Researcher: What stands out at this site is an arginine that both chains of the antibody reach: the heavy chain offers it an acid, while the light chain sets a lysine near it. The target is a MerR family transcriptional regulator from Anaerolineae bacterium, and the binder is an antibody Fv. Here are the sequences we start from.

Target: MYTIGQVGELAQLSRSTLLYYDRIGLLSPSDKSPAGYRLYSEADLARLERIRTYRAAGLSLERIGVLLEADDADHLTQALEARLIALNQEIQQLREQQRLVLDLLGQAPYFIQGRVLDKSSWTALLREAGLDDAALHR

Starting Fv, VH then VL: VH: QVQLVQSGAEVKKPGSSVKVSCKASGYNFTKYDINWVRQAPGQGLEWMGWIDPKIDVTYYNPKFKGRVTITADKSTSTAYMELSSLRSEDTAVYYCARDDNDSVLAYWGQGTTVTVSS VL: DIVMTQSPDSLAVSLGERATINCRSSQSLQNSDEIDYMEWYQQKPGQPPKLLIYKVSTRASGVPDRFSGSGSGTDFTLTISSLQAEDVAVYYCFHHGLGGGTFGGGTKVEIK

Predicted starting complex, target first:
């Protein structure tokens, strides 16, 4: 069993965040000490790690709560697919910004053209940023 | 060494918005929460909300009915508080404060005076 | 929501005498977890507040020994054992055990 302070150190979360998770029913301690302190089990830590993982994927706390309560593969799949679509749209917007920066760099030839700024170098940078040939045609 | 430096005083008309900044230095910005507290002239302290900058989670005092938005920019180590639909009773000094895990308001900014008048 | 009620609203105490400030929560903290989320703040005119006491009774760094905190359940006390001139300020209790925070109304402490 773990105190709220121990959980905060392990999960790198503030006490306020953990108290808030308990208040909204997202993560509640399984027990209390004789003195009344919150005690978290190994199962509570596993649930917290799922919350952290979904949060890192960009899901809202409300959506995470629904997913954890439903325990349903269809709801999880739908939420992850919607998140993937949103991410793809953000990547496309960032790719458009990258293309604009490349175009502007081409308009500043003195400083940049004397370096390694040919088209093949920029294409390689885009591929290192995760842009494959299919994404480049969108 | 921990330092919170807030943006300067603001004068606003009723119905507008204000956005106060809080630039943090002397520590790892994402390690600790930033809280916002206000104090109307001659009045007590009123807690407004906090942000955990690591995970971008916020919690607000419901008394503000969604008029408060707290954000953080990790690249500049700066937290922001925006208060919309300003009223004259929103005239106050607004403080940011950082926690230290054992206490919530361990380090305070210098305060930002916001005056709402027509 | 928890309401924190401070008493008295103001307090006049002679130099070197004891000042006692009370803070009461509107409900027992049994539903909010731990009482060690009670804090006391000092604010002098024109300055931001300063942390004095956290976890009910632990003095913050640099706070003189004359400041002490106590209490449990719904009733909490800040005591200044021997009031000094520099202790003239407004004192606030603050509870944060529910993921958000609530200040008491403040107690103005004066010499006399």
């Amino acid at each position: 069993m773990y105190t709220i302070g121990q959980v905060g150190e392990l999960a790198q979360l503030s006490r306020s965040t953990l108290l808030y998770y308990d208040r909204i029913g997202l993560l509640s301690p399984s027990d209390k000490s004789p003195a009344g302190y919150r005690l978290y089990s190994e199962a509570d830590l596993a649930r917290l790690e799922r919350i952290r993982t979904y949060r890192a994927a960009g899901l809202s706390l409300e959506r995470i709560g629904v997913l954890l309560e439903a325990d349903d593969a269809d709801h999880l799949t739908q939420a992850l697919e919607a998140r993937l679509i949103a991410l793809n749209q953000e990547i496309q917007q960032l790719r458009e910004q990258q293309r604009l920066v490349l175009d502007l760099l081409g308009q500043a030839p003195y400083f940049i053209q004397g370096r390694v700024l040919d088209k093949s170098s920029w294409t390689a940078l885009l591929r290192e940023a995760g842009l494959d040939d299919a994404a480049l045609h969108r | 060494q921990v330092q919170l430096v807030q943006s300067g005083a603001e004068v606003k008309k009723p119905g507008s918005s204000v956005k106060v900044s809080c630039k943090a230095s002397g520590y790892n910005f994402t390690k600790y929460d930033i809280n916002w507290v206000r104090q109307a002239p001659g009045q007590g302290l009123e807690w407004m909300g906090w942000i955990d900058p690591k995970i971008d989670v916020t919690y607000y005092n419901p008394k503000f009915k969604g008029r408060v938005t707290i954000t953080a920019d990790k690249s500049t180590s700066t937290a922001y508080m925006e208060l919309s639909s300003l009223r004259s009773e929103d005239t106050a000094v607004y403080y940011c404060a950082r926690d230290d895990n054992d206490s919530v308001l361990a380090y305070w900014g210098q305060g930002t005076t916001v005056t709402v008048s027509s | 929501d928890i309401v924190m009620t401070q008493s008295p609203d103001s307090l006049a105490v002679s130099l070197g005498e004891r000042a006692t400030i009370n803070c009461r929560s509107s409900q027992s903290l049994q539903n909010s977890d731990e009482i060690d989320y009670m804090e006391w703040y000092q604010q002098k005119p024109g300055q931001p507040p300063k942390l004095l006491i956290y976890k009910v009774s632990t003095r913050a760094s640099g706070v003189p020994d004359r400041f002490s905190g106590s209490g449990s359940g719904t009733d909490f006390t800040l005591t200044i054992s021997s009031l000094q001139a520099e202790d003239v300020a407004v004192y606030y209790c603050f509870h944060h055990g529910l993921g958000g925070g609530t200040f008491g109304g403040g107690t103005k402490v004066e010499i006399k």

Modeller: That arginine is R15. Unprefixed residues belong to the target, H: and L: mark the antibody's chains, and numbering runs sequentially along each chain. Everything we discuss, structures and rankings alike, is computed at the modelled interface, not measured, so whether any design really binds is unknown.

Researcher: Begin with L:D33Y, in CDR-L1. What does the aspartate do in the parent?

Modeller: L:D33 forms a salt bridge with R38, on a target strand, and its side chain also hydrogen-bonds to R38's backbone. The tyrosine variant is inferior by the score, so the parent stays. The model can't place L:Y33 with any confidence. Probably the loss of negative charge opposite an arginine matters.

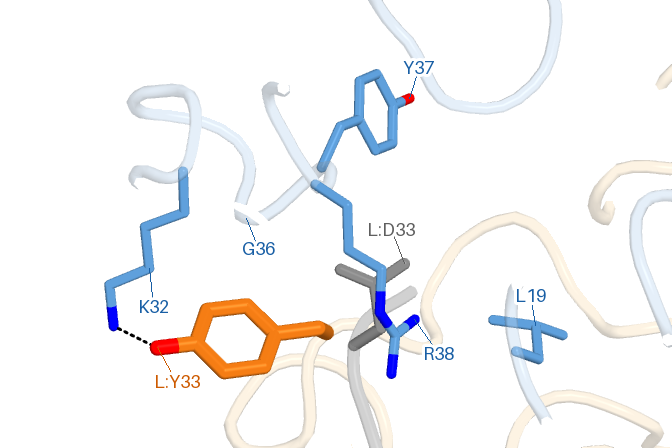
Close-up of L:D33Y, with the old side chain in gray, the new one in orange and target residues, including Y37 and R38, in blue. Here and below, any dashes link polar atoms that lie close in one sampled model; some don't hold up in repeat predictions, and the text doesn't count them.

Researcher: Next, H:V57W in CDR-H2. Valine is small, and tryptophan would offer far more surface.

Modeller: H:V57 packs against Y20 and L61, both on helices. With tryptophan, predicted binding is far weaker, and the parent is kept. The new side chain has no reliable position, which suggests that its bulk doesn't suit a spot where valine fits.

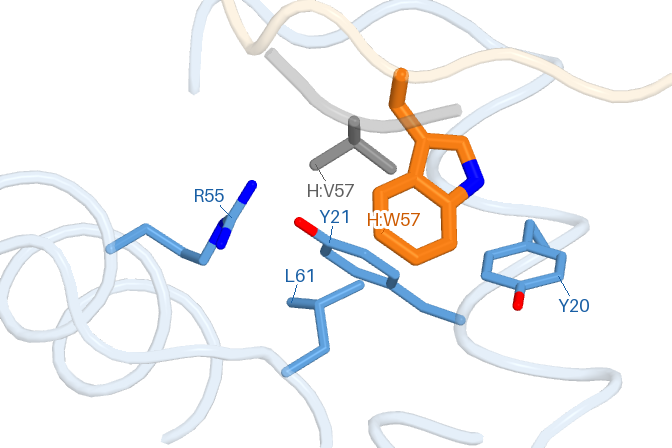
Close-up of H:V57W beside target residues Y20, Y21, R55 and L61.

Researcher: Now three mutations together: H:D33N in CDR-H1, L:Y37F in CDR-L1 and L:G100L in CDR-L3.

Modeller: In the parent, H:D33 hydrogen-bonds to S14, L:Y37 bonds to R15 and packs on R15 and L19, and L:G100 is only marginally near R23. This variant is superior by the score and becomes the parent. H:N33 now bonds to both S14 and T17. L:F37 gives up the bond to R15 but still packs on L19, while L:L100 finds no lasting contact. Nearby, L:S32 gains a bond to the backbone of A35. A neutral amide may suit the two hydroxyl residues better than an acid, but the three changes can't be separated.

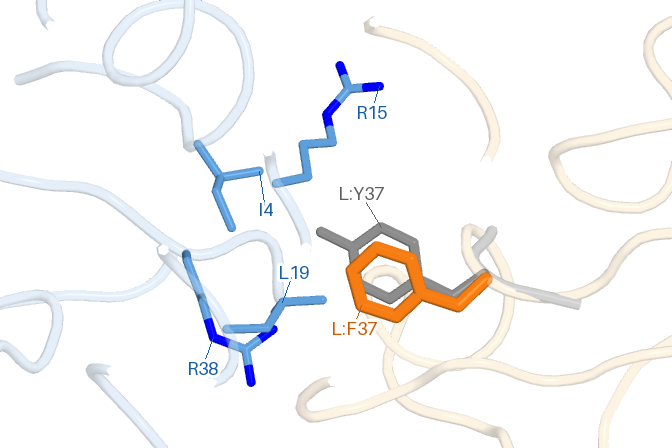
Close-up of L:Y37F, one of the three mutations, near target residues I4, R15, L19 and R38.

Researcher: On that new parent, H:I55L in CDR-H2 joins L:H96Q in CDR-L3.

Modeller: H:I55 packs on L13 and R55, and its backbone bonds to R55. L:H96 makes only a glancing contact with L19. Computed binding goes up, and this pair is carried forward too. H:L55 keeps its earlier contacts and adds R52, while L:Q96 hydrogen-bonds to S16. A polar amide facing serine is a sensible match, though the credit can't be divided between the two.

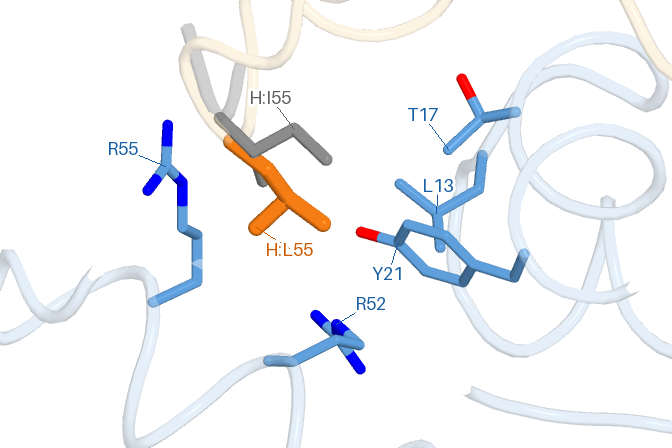
Close-up of H:I55L with target residues L13, T17, Y21, R52 and R55.

Researcher: What if H:33 goes back to aspartate, as H:N33D alone?

Modeller: H:N33 currently packs on S14 and hydrogen-bonds to T17. The reversal is predicted to bind much worse, so asparagine stays. H:D33 has no dependable pose here. The likely problem is a negative charge placed against neutral hydroxyl side chains.

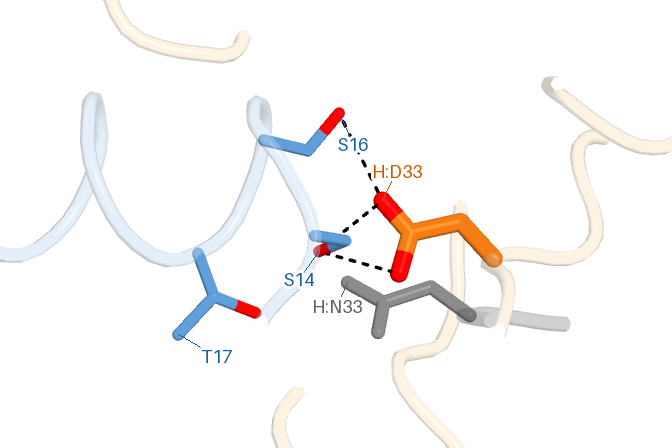
Close-up of H:N33D at target residues S14, S16 and T17.

Researcher: Then H:L55I with H:Y59W, both in CDR-H2.

Modeller: H:L55 packs on L13, R52 and R55, and H:Y59 packs on Y20 and R23 while hydrogen-bonding to R23. The double variant is far inferior by the score and is dropped. H:I55 keeps R55 but trades L13 and R52 for Y21. H:W59 still packs on Y20 and R23 but no longer bonds to R23. Losing tyrosine's polar hydroxyl may hurt beside an arginine, yet either mutation could be responsible.

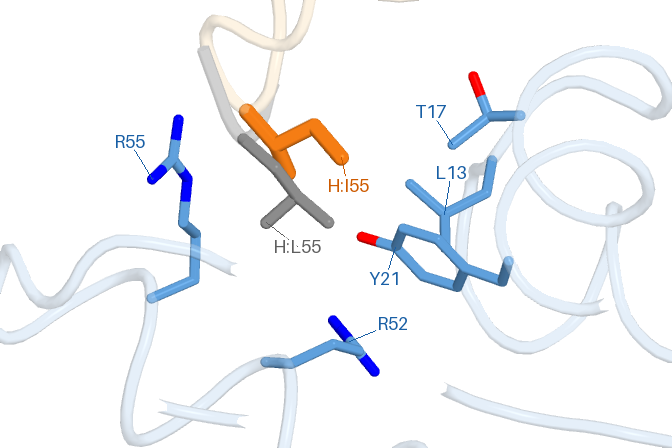
Close-up of H:L55I near target residues L13, T17, Y21, R52 and R55.

Researcher: A different trio: H:L55V, H:D99L in CDR-H3 and L:G99N in CDR-L3.

Modeller: You already have leucine's contacts. H:D99 hydrogen-bonds to S14, and L:G99 lies at the fringe of S16 and L19. Predicted binding is much weaker, and the parent is unchanged. None of the three new residues is placed confidently. Leucine at H:99 can't replace the aspartate's hydrogen bond, which may be part of the cost, but the trio doesn't show which change does the damage.

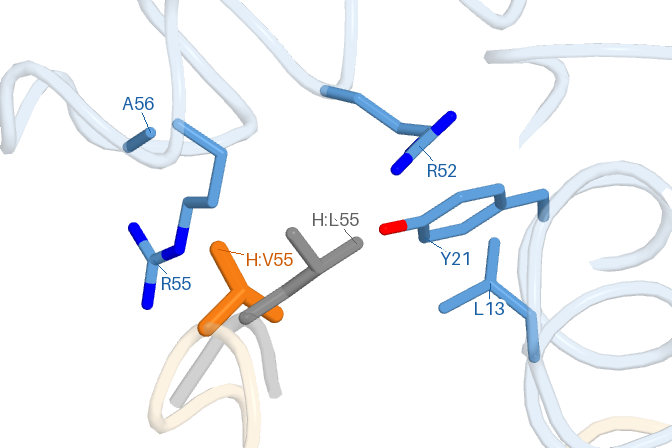
Close-up of H:L55V, with the variant laid onto the earlier design's pose, near target residues L13, Y21, R52, R55 and A56.

Researcher: And H:L55Q, H:D99S and L:F37L?

Modeller: Besides the H:55 and H:99 contacts, this touches L:F37, which packs on R15 and L19. By the score, the variant and its parent are about level, so the parent stays. H:Q55 retains leucine's contacts and adds a hydrogen bond to Y21. H:S99 all but loses S14, although H:N33 now bonds there. L:L37 packs where phenylalanine did, as one greasy side chain can often stand in for another. Gains and losses may cancel, but the combination can't prove it.

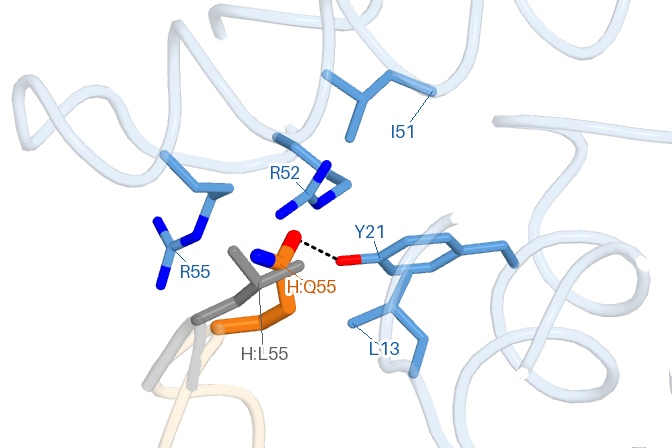
Close-up of H:L55Q with target residues L13, Y21, I51, R52 and R55.

Researcher: Back to the light chain's acid at 33, this time as L:D33L.

Modeller: L:D33 still holds its salt bridge and backbone bond at R38, and it packs on Y37. Leucine makes computed binding fall sharply, and the mutation is rejected. L:L33 keeps no stable contact with the target. L:S32 also loses its bond to A35's backbone, although L:E39 gains a salt bridge with R15. An uncharged side chain can't pair with R38, the likeliest reason for the drop.

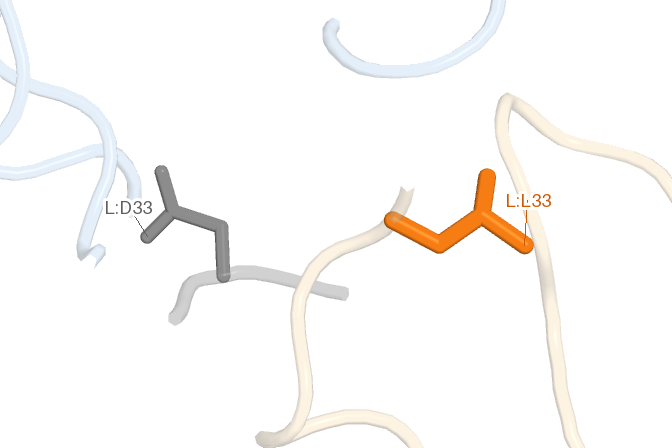
Close-up of L:D33L, with the old binder laid onto the new pose and no target residue near enough to be drawn.

Researcher: H:V57M is less bulky than tryptophan, and flexible. How does it do?

Modeller: Valine's partners are still Y20 and L61. The methionine variant is predicted to bind far worse, so valine remains. Oddly, H:M57 touches more of the target: T17 and Y21 as well as Y20 and L61. H:K54 loses Q12 and H:L55 loses R52, but the contacts don't really account for so large a drop. The extra length may simply fit poorly.

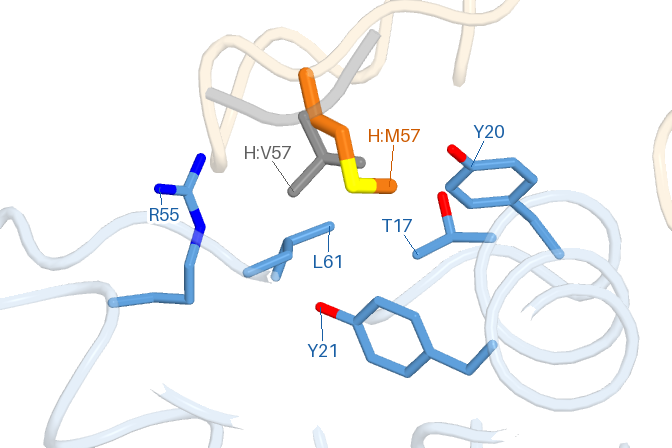
Close-up of H:V57M with target residues T17, Y20, Y21, R55 and L61.

Researcher: Another trio: H:K31M and H:N33Q in CDR-H1, with L:L98D in CDR-L3.

Modeller: H:K31 packs on Q12, H:N33 serves S14 and T17, and L:L98 packs on R23 while its backbone bonds there. The variant is far inferior by the score and isn't kept. All three replacements lack a trustworthy pose. An acid near R23 sounds attractive on charge alone, but D22 is its acidic neighbour, and that may offset the appeal. Nothing here isolates a culprit.

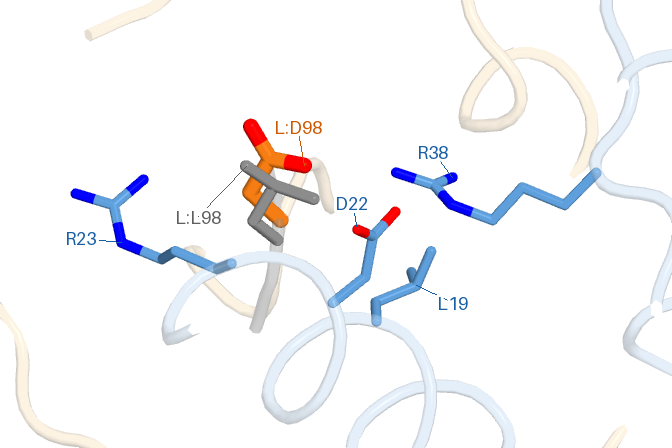
Close-up of L:L98D near target residues L19, D22, R23 and R38.

Researcher: H:N28G, in CDR-H1?

Modeller: H:N28 has no lasting contact with the target. Computed binding is essentially unchanged, and the parent stays. H:G28 makes no lasting contact either, and only a few contacts shift elsewhere. A residue that doesn't touch the target probably has little to lose.

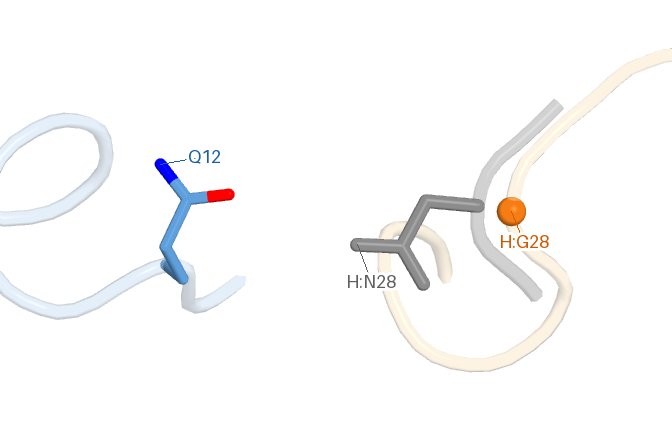
Close-up of H:N28G, with target residue Q12 drawn.

Researcher: Now the lysine near R15. L:K55I in CDR-L2 would remove a like charge.

Modeller: That is all the parent shows for L:K55: two positive side chains close together. Even so, predicted binding is much weaker with isoleucine, and lysine is retained. L:I55 makes no steady contact, and L:S32 loses its contacts with A35, G36 and Y37. Why a change in CDR-L2 should cost so much isn't clear from the contacts.

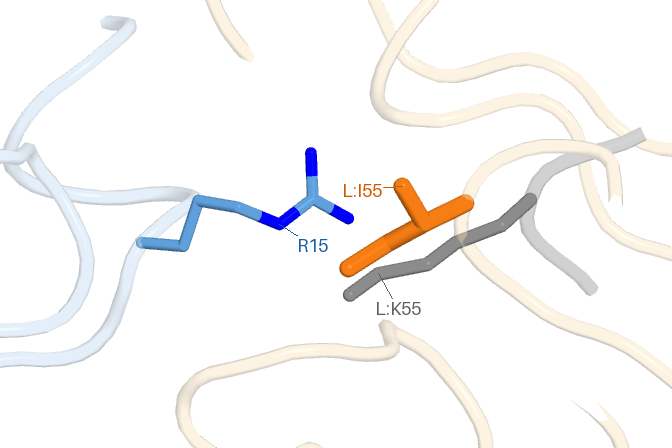
Close-up of L:K55I beside target residue R15.

Researcher: L:D36N, in CDR-L1, swaps an acid for its amide.

Modeller: L:D36 packs on Y37, on the target's strand. The asparagine variant is superior by the score and becomes the new parent. L:N36 hydrogen-bonds to Y37, L:D33's backbone pairs with G36's, and L:E39 forms a salt bridge with R15. In exchange, H:K31 and H:K54 lose their packing on Q12. A neutral, polar amide seems to suit tyrosine better than a charged acid, and here the mutation stands alone.

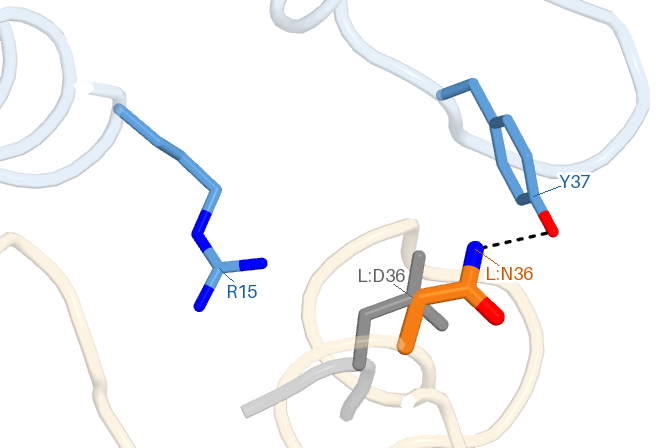
Close-up of L:D36N with target residues R15 and Y37.

Researcher: On this parent, try H:K31Y, H:D52F in CDR-H2 and L:N31D in CDR-L1.

Modeller: H:D52 hydrogen-bonds to T17. H:K31 only grazes Q12, and L:N31 does the same at A35 and G36. The variant is inferior by the score, so the parent holds. H:F52 packs on L13 and S14 instead of bonding to T17, while the other two replacements change little at their own positions. H:D99 also loses S14. Greasy contact may not repay the lost polar one, though the mutations came together.

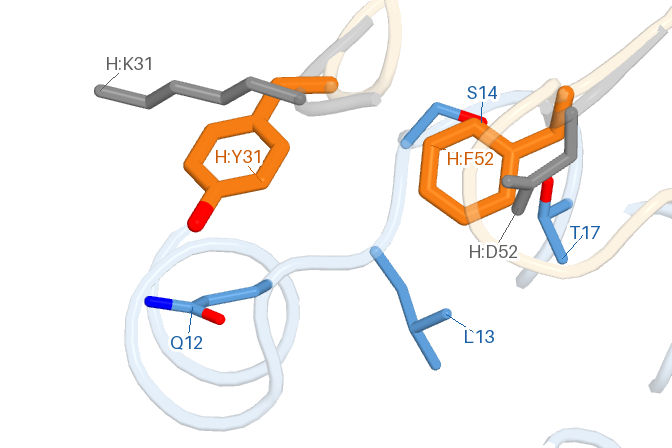
Close-up of H:D52F and H:K31Y with target residues Q12, L13, S14 and T17.

Researcher: H:N33D again, now paired with H:V57I?

Modeller: H:N33 packs on S14 and bonds to T17; H:V57 packs on Y20, R55 and L61. The pair is predicted to bind worse and is set aside. H:D33 bonds to S14 but not T17, and H:I57 exchanges R55 for Y21. H:D99 loses its bond to S14. Charge at H:33 is a plausible cause, but this pair can't separate it from the larger side chain at H:57.

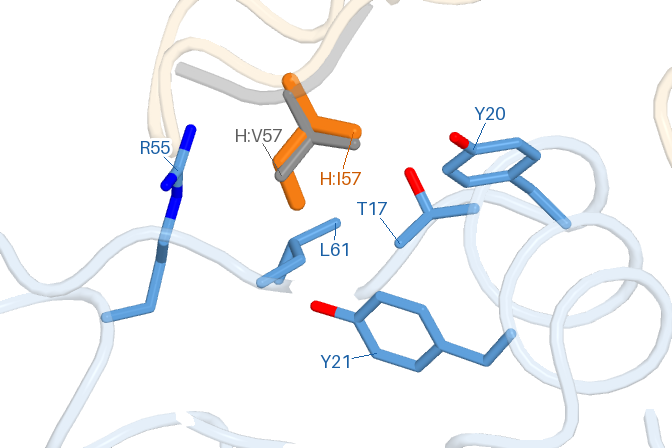
Close-up of H:V57I with target residues T17, Y20, Y21, R55 and L61.

Researcher: And H:N33D by itself on this parent?

Modeller: The asparagine's contacts are the same, at S14 and T17. Computed binding goes down by a wide margin, and asparagine stays. H:D33 reaches S14 but gives up T17, and H:D99 again loses S14. As before, an acid seems a poor match for these neutral hydroxyls.

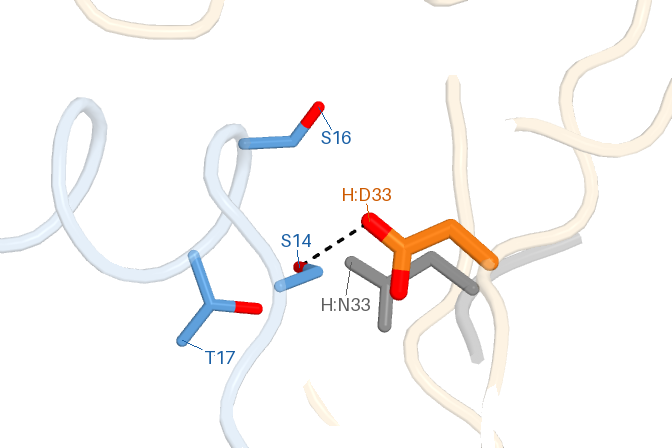
Close-up of H:N33D at target residues S14, S16 and T17.

Researcher: So which design comes out on top?

Modeller: The L:D36N variant, which is far superior to the starting design by the score. It carries H:D33N, H:I55L, L:D36N, L:Y37F, L:H96Q and L:G100L.

Best design, VH then VL: VH: QVQLVQSGAEVKKPGSSVKVSCKASGYNFTKYNINWVRQAPGQGLEWMGWIDPKLDVTYYNPKFKGRVTITADKSTSTAYMELSSLRSEDTAVYYCARDDNDSVLAYWGQGTTVTVSS VL: DIVMTQSPDSLAVSLGERATINCRSSQSLQNSDEINFMEWYQQKPGQPPKLLIYKVSTRASGVPDRFSGSGSGTDFTLTISSLQAEDVAVYYCFHQGLGLGTFGGGTKVEIK

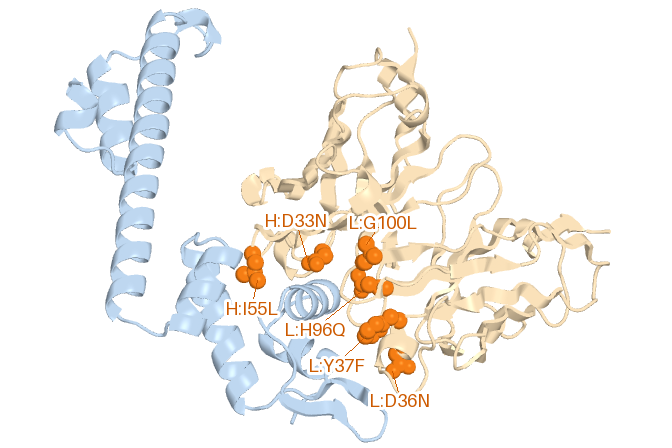
The whole final complex, target in pale blue and binder in pale orange, with side chains that differ from the start as orange spheres.

Researcher: What does this target want from a binder, then?

Modeller: The predictions favor an acid at L:33 to pair with R38; tyrosine and leucine both lose there. They favor neutral amides at L:36, facing Y37, and at H:33, facing S14 and T17, where aspartate loses twice on its own. At H:57 they favor compact valine against Y20 and L61: tryptophan and methionine each fail alone, while isoleucine is tested only alongside H:N33D.

Other lessons are softer. Leucine at H:55 suits L13 and R55, but every change there comes with others, and glutamine roughly ties in one such set. L:37 seems to want a greasy side chain against L19, and L:96 a polar one for S16, again from combined changes. Keeping H:D52 near T17 and H:Y59 near R23 looks prudent, as does keeping L:K55, for reasons the contacts don't reveal. H:28 appears free to vary.

What to avoid is acid beside the S14 and T17 hydroxyls, bulk at H:57, and loss of the charge that meets R38. Nor is a longer list of contacts a safe guide: methionine at H:57 gains some and still ranks far lower.